The target is an HTH asnC-type domain-containing protein.

Target sequence: MDHIDKRILKALQHNGKLQNNELAQIVGLSASPCLRRVKQLEDDGIIEKYVALVDPTKVNLALTVFARIWLKGQDAETVNQFVDAVHDMPEVVECQLMAGDCDFFLRIVVADLAAYRQFQIHHLNKIAGIQNVKTEIPLQKVKQTTALPLDG

Starting binder sequence: MSEVLKKAKSLFEQYKDGREPNEEVTLYMIVDGKPKYLILSADENGEDYSIDSNLTPEEMKEVQ

Here is the predicted structure of the unmutated complex.
């Protein structure tokens, strides 16, 4: 992957709807070689996919919750039961296995605290392997980006 | 910022309206460039709760 490919990726990370002629102009290529480079980046899986980013406050999902999870044990059955349950929870938009204090970190998006409480009662608290849950609510988004820091 | 304290007030009001037994909720915020927390902890019956915070008395008045 060369400097031109990195410039293509940088541009597309800011605007994935750029038309090929616009992208070519930004990166200093004619249309045909730009198109070939983009297709190669897609075929190689360097460009994984294209998605829209949705503002949750405009779709009645104004509350973001970070939940820290401690499991009762670290055996495969306990871990897999938790992981399988979380896969079925659309409210959970991120789940990370942690190497630190807690076992799992969840990012959960709901409308309000009452909705979060219902999610806990009906879904999260039904997972038998959970020992403890800490609910942490960030009130300010200082920074959140999908753009990777590419040299280009 | 008064906007972040208004958000904290709204969530605090929601917590006062209904809480589960032993429910603990931590709110994190930045006020006047300083990291602040507000921890709300319900008792075993959910009837009472306690507050632990590093908000100043003036900031706490805006939340309550």

All structures and binding effects described here are model predictions, not experimental findings.

## Positions 7 and 8

The starting binder, our template, has no reliably modelled position on the target, so its residues have no known contacts. What is the predicted outcome of glutamine in place of its Lys7 and valine in place of Ala8, both in the first helix?

A reduction in binding. The mutant cannot be placed reliably either, leaving no contacts to explain why.

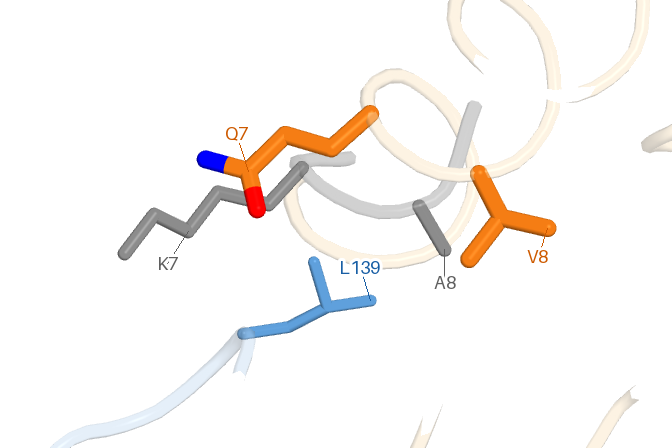
Binder Gln7 and Val8 with target Leu139; in close-ups, old side chains are gray, new ones orange and target residues blue. Dashes in these pictures mark polar contacts in a single prediction; only those that persist from model to model count as bonds in the text.

## Positions 14 and 30

How does a mutant with arginine in place of the helix's Gln14, and leucine in place of the first strand's Ile30, stack up against the template?

Behind it in predicted binding. The docking remains uncertain, and the cause with it.

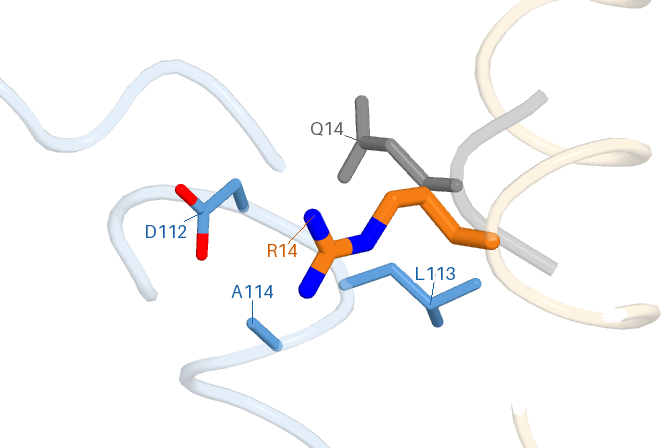
Arginine in place of binder Gln14, with target Asp112, Leu113 and Ala114.

## Positions 7, 14 and 27

Would you expect arginine in place of Lys7, with glutamate in place of both Gln14 and the strand's Leu27, to loosen the binder's hold?

Yes, the predicted hold loosens, still with no settled pose. A charge replacing leucine can be costly, but nothing here singles it out.

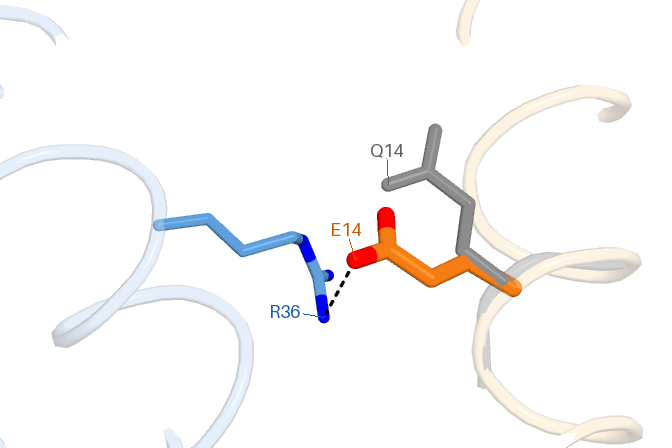
Glutamate in place of binder Gln14, with target Arg36, the old binder overlaid on the new pose.

## Positions 23 and 24

With glutamine in place of Glu23 and leucine in place of Glu24, does the binder bind more or less avidly?

Less avidly, the model suggests. The first strand loses two negative charges, but without a dependable pose we cannot name any partners.

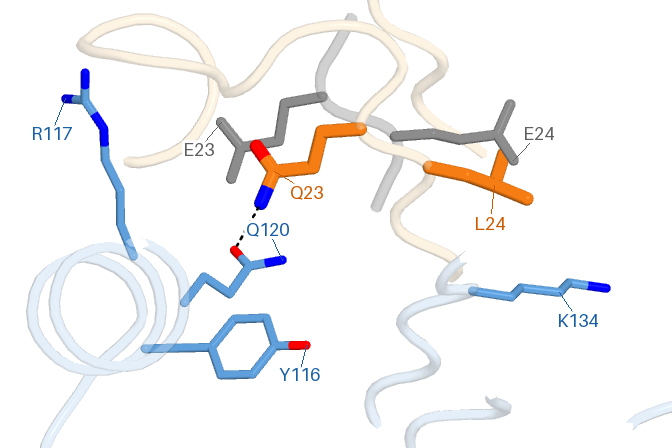
Binder Gln23 and Leu24 with target Tyr116, Arg117, Gln120 and Lys134.

## Positions 8 and 28

Is glutamine in place of Ala8, together with histidine in place of the strand's Tyr28, deleterious to binding?

Yes, it is predicted to be. No trustworthy interface emerges to account for the loss.

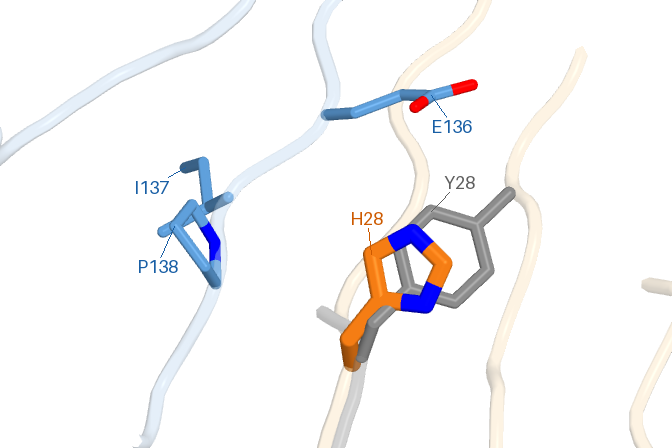
Histidine in place of binder Tyr28, with target Glu136, Ile137 and Pro138.

## Positions 11, 14 and 20

Take isoleucine in place of Leu11 and valine in place of Gln14 in the helix, and methionine in place of the loop's Glu20. Would this mutant outcompete the template?

No, it would be expected to lose. The added hydrophobic character brings no definite pose, and the decline goes unexplained.

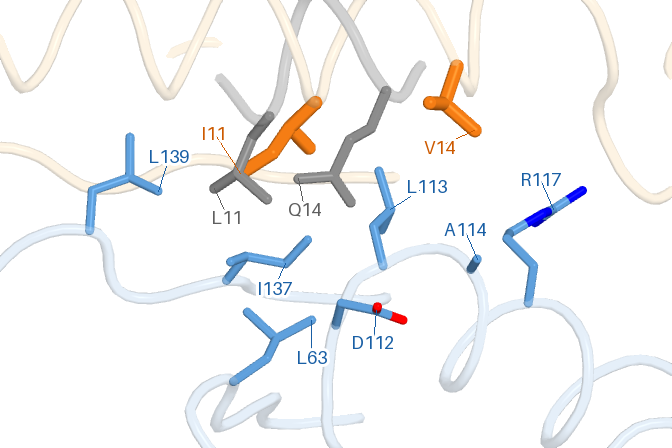
Binder Ile11 and Val14 with target residues including Leu63, Leu113, Ile137 and Leu139.

## Positions 7 and 15

What is the predicted outcome of tyrosine in place of Lys7 and tryptophan in place of Tyr15, both in the helix?

An improvement, and this mutant becomes the template. A credible pose now appears: Tyr7 rests against the target's Leu139, while Trp15 lies against its Leu113 and makes a backbone hydrogen bond to its Arg117. Aromatic rings covering leucines probably help anchor the helix, though we cannot divide the credit between them.

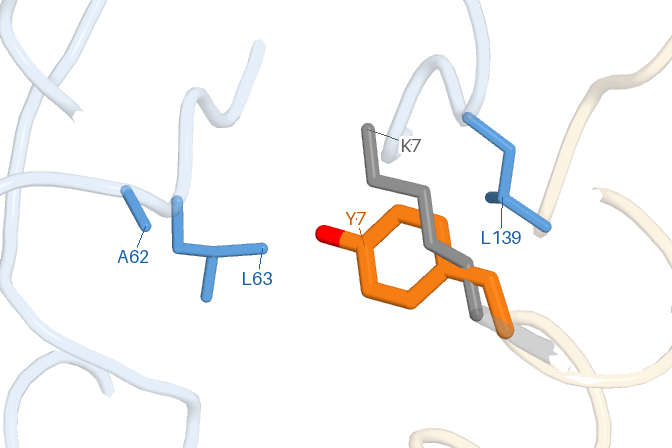
Tyrosine in place of binder Lys7, with target Ala62, Leu63 and Leu139.

## Positions 19 and 23

The binder's Arg19, in the loop, grazes the target's Arg117, and its Glu23 forms a salt bridge with that arginine. How does a mutant with leucine in place of Arg19 and isoleucine in place of Glu23 stack up?

Far behind the template in predicted binding, with no dependable pose. Neither replacement can pair with a positive charge, so leaving Arg117 without an acidic partner is a plausible cause.

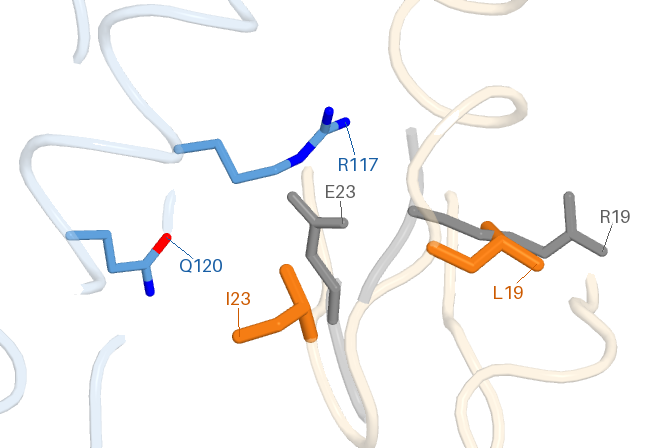
Binder Leu19 and Ile23 with target Arg117 and Gln120.

## Positions 7, 14 and 24

The binder's Tyr7 and Gln14 lean on the target's Leu139 and Leu113 respectively, and its Glu24 brushes the target's Thr135. Would you expect asparagine in place of Tyr7, glutamate in place of Gln14 and aspartate in place of Glu24 to loosen the hold?

Yes, the modelled hold loosens and the pose becomes uncertain. Small, polar asparagine probably cannot cover Leu139 as a ring does, although the other mutations may contribute.

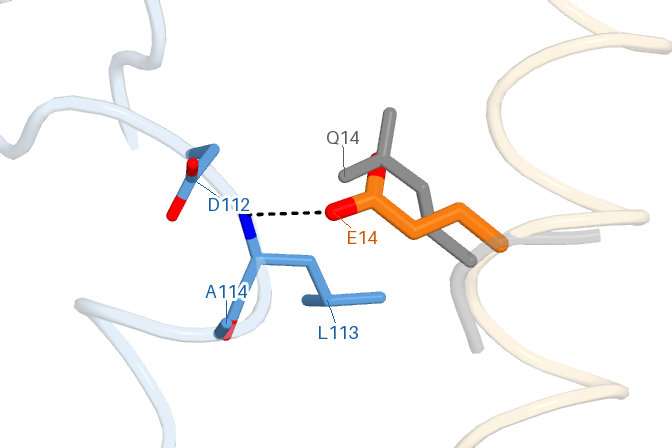
Glutamate in place of binder Gln14, with target Asp112, Leu113 and Ala114.

## Positions 14 and 53

Now pair glutamate in place of Gln14, which contacts the target's Leu113, with alanine in place of Ser53, a third-strand residue with no lasting target contact. Does the binder bind more or less avidly?

Apparently neither; predicted binding is about the same, and the template stays. Glu14 still touches Leu113, hydrogen bonds to the target's backbone at Leu113 and Ala114, and makes a backbone hydrogen bond to its Arg117. It also nears the target's Asp112, so repulsion may cancel those gains. Ala53 stays out of contact. This tolerance suggests that the previous loss came from position 7 or 24.

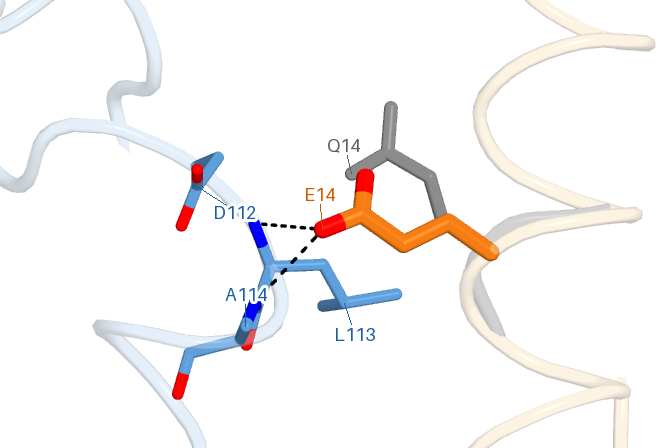
Binder Glu14, replacing glutamine, with target Asp112, Leu113 and Ala114.

## Positions 4 and 28

The binder's Val4, in the helix, nestles against the target's Leu139 and Gln140. Its Tyr28 lies against and hydrogen bonds to the target's Glu136, and pairs backbone to backbone with Ile137 and Leu139. Is glutamine in place of Val4, with arginine in place of Tyr28, deleterious?

Yes, severely so in the prediction, and no reliable pose survives. Arginine might seem a good match for Glu136, but the mutant gives up both a ring and a compact hydrophobic group, probably sacrificing close packing.

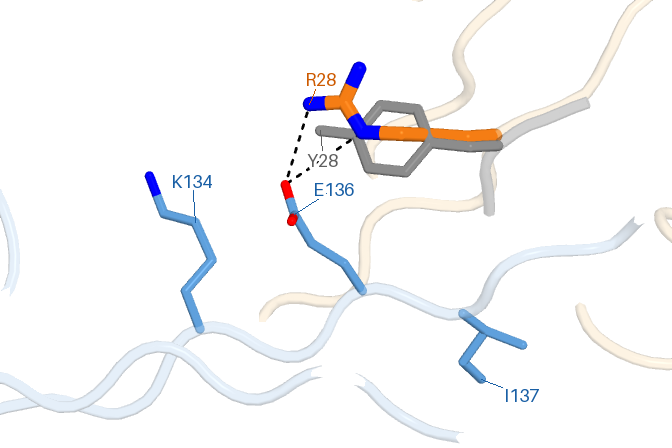
Arginine in place of binder Tyr28, with target Lys134, Glu136 and Ile137.

## Positions 4, 15 and 28

Besides those contacts of Val4 and Tyr28, the template has Trp15 against the target's Leu113. Would arginine in place of Val4, aspartate in place of Trp15 and isoleucine in place of Tyr28 let a mutant outcompete it?

No, it is predicted to lose badly, with no convincing placement. Two charges replace groups that covered leucines, and isoleucine cannot make tyrosine's side-chain hydrogen bond. Any of these could matter.

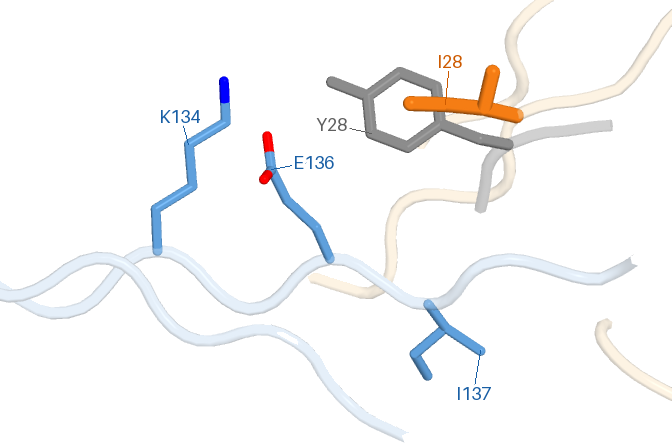
Isoleucine in place of binder Tyr28, overlaid on the template's pose, with target Lys134, Glu136 and Ile137.

## Positions 4, 27 and 30

The binder's Leu27 sits against the target's Ile137 and Leu139, beside Val4's contact, and its Ile30 makes a backbone hydrogen bond to the target's Gln140. What is the predicted outcome of glycine in place of Val4, isoleucine in place of Leu27 and leucine in place of Ile30?

A large reduction, and the pose is lost. Glycine removes a packing side chain and tends to destabilize helices, making it a natural suspect, though the two strand mutations also change shape at the interface.

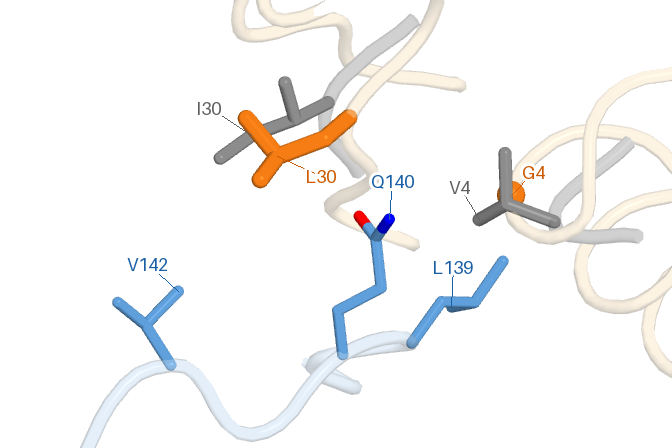
Binder Gly4 and Leu30, overlaid on the template's pose, with target Leu139, Gln140 and Val142.

## Positions 18 and 25

The binder's Gly18, in the helix, offers only a backbone hydrogen bond to the target's Arg117, while the strand's Val25 touches the target's Thr135. How does a mutant with leucine in place of Gly18 and threonine in place of Val25 stack up?

Far ahead in predicted binding, and it becomes the template. Leu18 keeps the hydrogen bond and adds packing on the target's Leu113 and Ala114, although binder Gln14 leaves Leu113. Thr25 reaches both Thr135 and Ile137. The binder's Glu24 now lies along the target's Lys134, forms a salt bridge with it, and pairs with the backbone of Thr135. The likely gain is a better covered hydrophobic patch and longer strand pairing, with neither mutation tested alone.

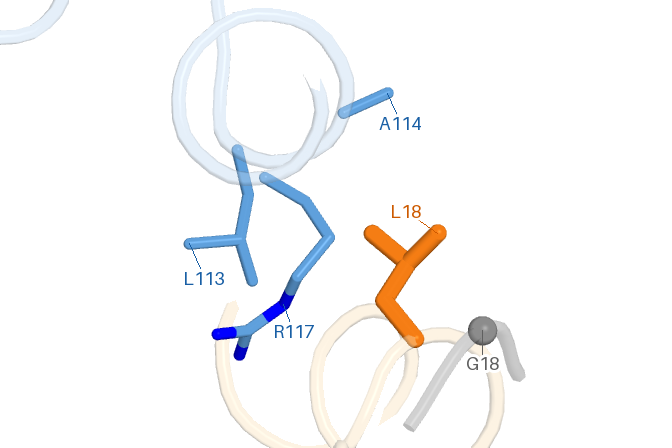
Leucine in place of binder Gly18, with target Leu113, Ala114 and Arg117.

## Positions 23, 34 and 39

The binder's Glu23 holds the salt bridge to the target's Arg117; Lys34 and Ile39, in the second strand, make no persistent target contact. Would you expect aspartate in place of Glu23, glutamate in place of Lys34 and threonine in place of Ile39 to loosen the hold?

No, the predicted hold tightens, and all three mutations enter the template. None of the new residues touches the target steadily, but the binder's Glu20 takes over the salt bridge. Arg117 may be better served from the loop, though the contacts do not reveal which mutation helps.

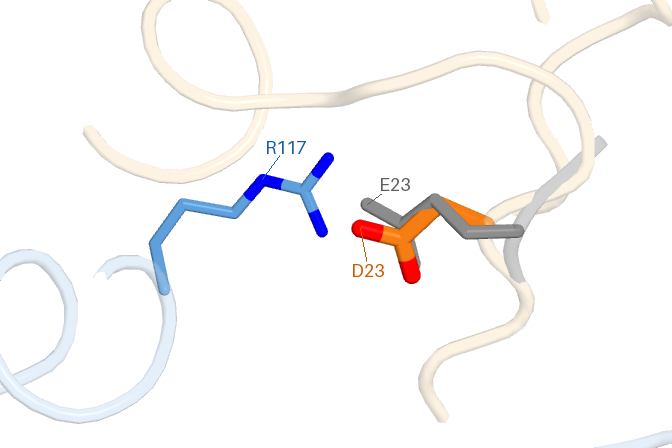
Aspartate in place of binder Glu23, with target Arg117.

## Positions 4, 25 and 47

Val4 contacts the target's Leu139 and Gln140, Thr25 its Thr135 and Ile137, and the binder's loop residue Glu47 nothing consistently. With isoleucine in place of both Val4 and Thr25, and asparagine in place of Glu47, is binding more or less avid?

Less avid, by the prediction. Ile4 keeps valine's contacts, Asn47 makes no steady ones, and binder Trp15 regains a contact with the target's Leu113. But Ile25 misses Ile137, and binder Glu24 loses its grip on the target's Lys134 and Thr135. Valine at 25 lacked the same contacts, suggesting that threonine helps seat this end of the strand.

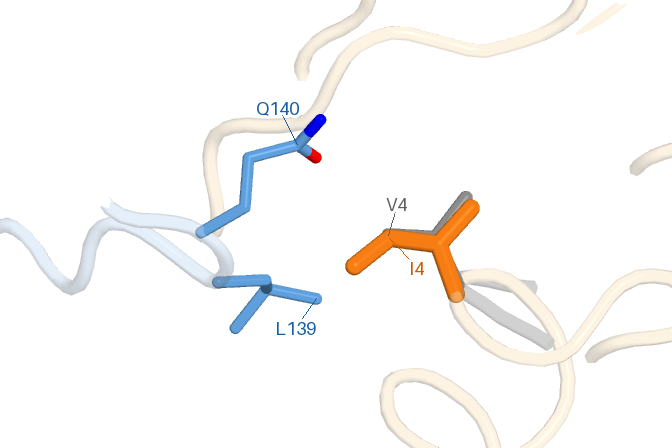
Isoleucine in place of binder Val4, with target Leu139 and Gln140.

## Positions 20 and 29

The binder's Glu20 lies against the target's Arg117 in a salt bridge, and the strand's Met29 rests on the target's Leu139. Is glutamine in place of Glu20, with glutamate in place of Met29, deleterious?

Yes, predicted binding falls sharply and the pose becomes unreliable. Removing a paired charge and setting a new one against a leucine could each be responsible.

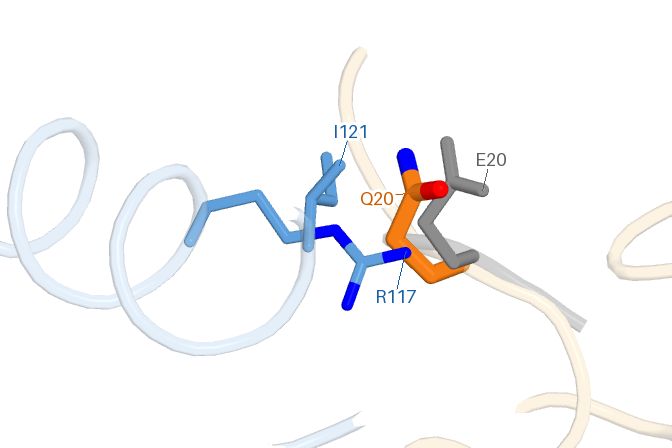
Glutamine in place of binder Glu20, overlaid on the template's pose, with target Arg117 and Ile121.

## Positions 11, 20 and 24

The binder's Leu11 lightly touches the target's Leu113, Ile137 and Leu139, while Glu20 and Glu24 form salt bridges with its Arg117 and Lys134. Would a mutant with glutamine in place of Leu11, lysine in place of Glu20 and glutamine in place of Glu24 outcompete the template?

No, it is expected to lose by a wide margin. Lys20 puts a positive charge beside Arg117, and Gln24 keeps the backbone pairing but offers Lys134 a hydrogen bond instead of a salt bridge. Polar Gln11 skims the target's Leu63, Leu113 and Leu139, and binder Val4 slips off Leu139. Poorer charge matching probably explains much of the loss.

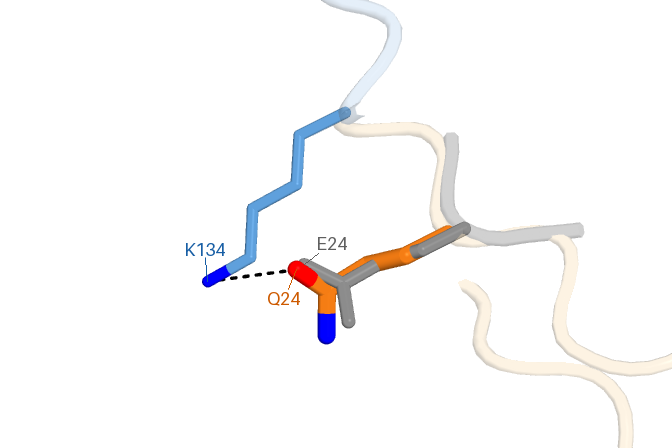
Glutamine in place of binder Glu24, with target Lys134.

## What the predictions favor

The best design carries Tyr7, Trp15, Leu18, Asp23, Thr25, Glu34 and Thr39. It has a confidently modelled interface and far better predicted binding than the starting binder.

Final sequence: MSEVLKYAKSLFEQWKDLREPNDETTLYMIVDGEPKYLTLSADENGEDYSIDSNLTPEEMKEVQ

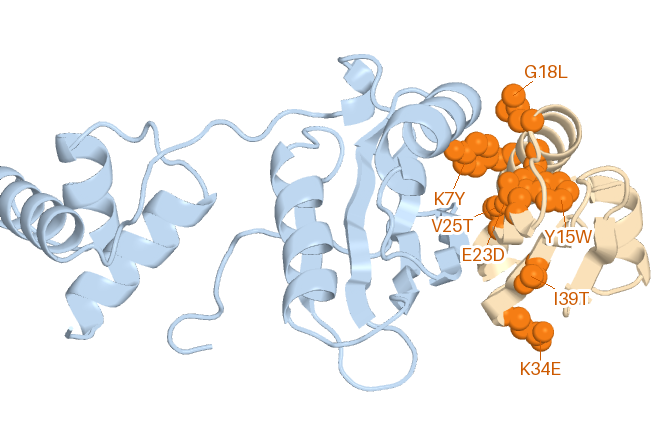
The final complex, with the target pale blue, the binder pale orange and side chains that differ from the start as orange spheres.

The predictions favor a binder strand that pairs with the target's backbone from Thr135 to Gln140, through binder Glu24, Thr26, Tyr28 and Ile30. Along it, threonine suits position 25, and tyrosine at 28 supplies both packing and a hydrogen bond to the target's Glu136.

They also favor hydrophobic cover for two of the target's leucines. Binder Val4, Tyr7, Leu27 and Met29 gather around Leu139, while Leu18 covers Leu113 and Ala114. Trp15 arrived with the first credible pose but is not a steady contact in the final one. Acidic side chains at binder positions 20 and 24 answer the target's Arg117 and Lys134.

The changes to avoid are small polar or charged residues around Leu139, glycine at binder position 4, loss of Tyr28, a larger hydrophobic residue at 25, and neutralizing or reversing the two salt-bridging acids. Because the mutations always came in groups, these preferences are inferences about predicted binding, and no single residue's contribution has been isolated.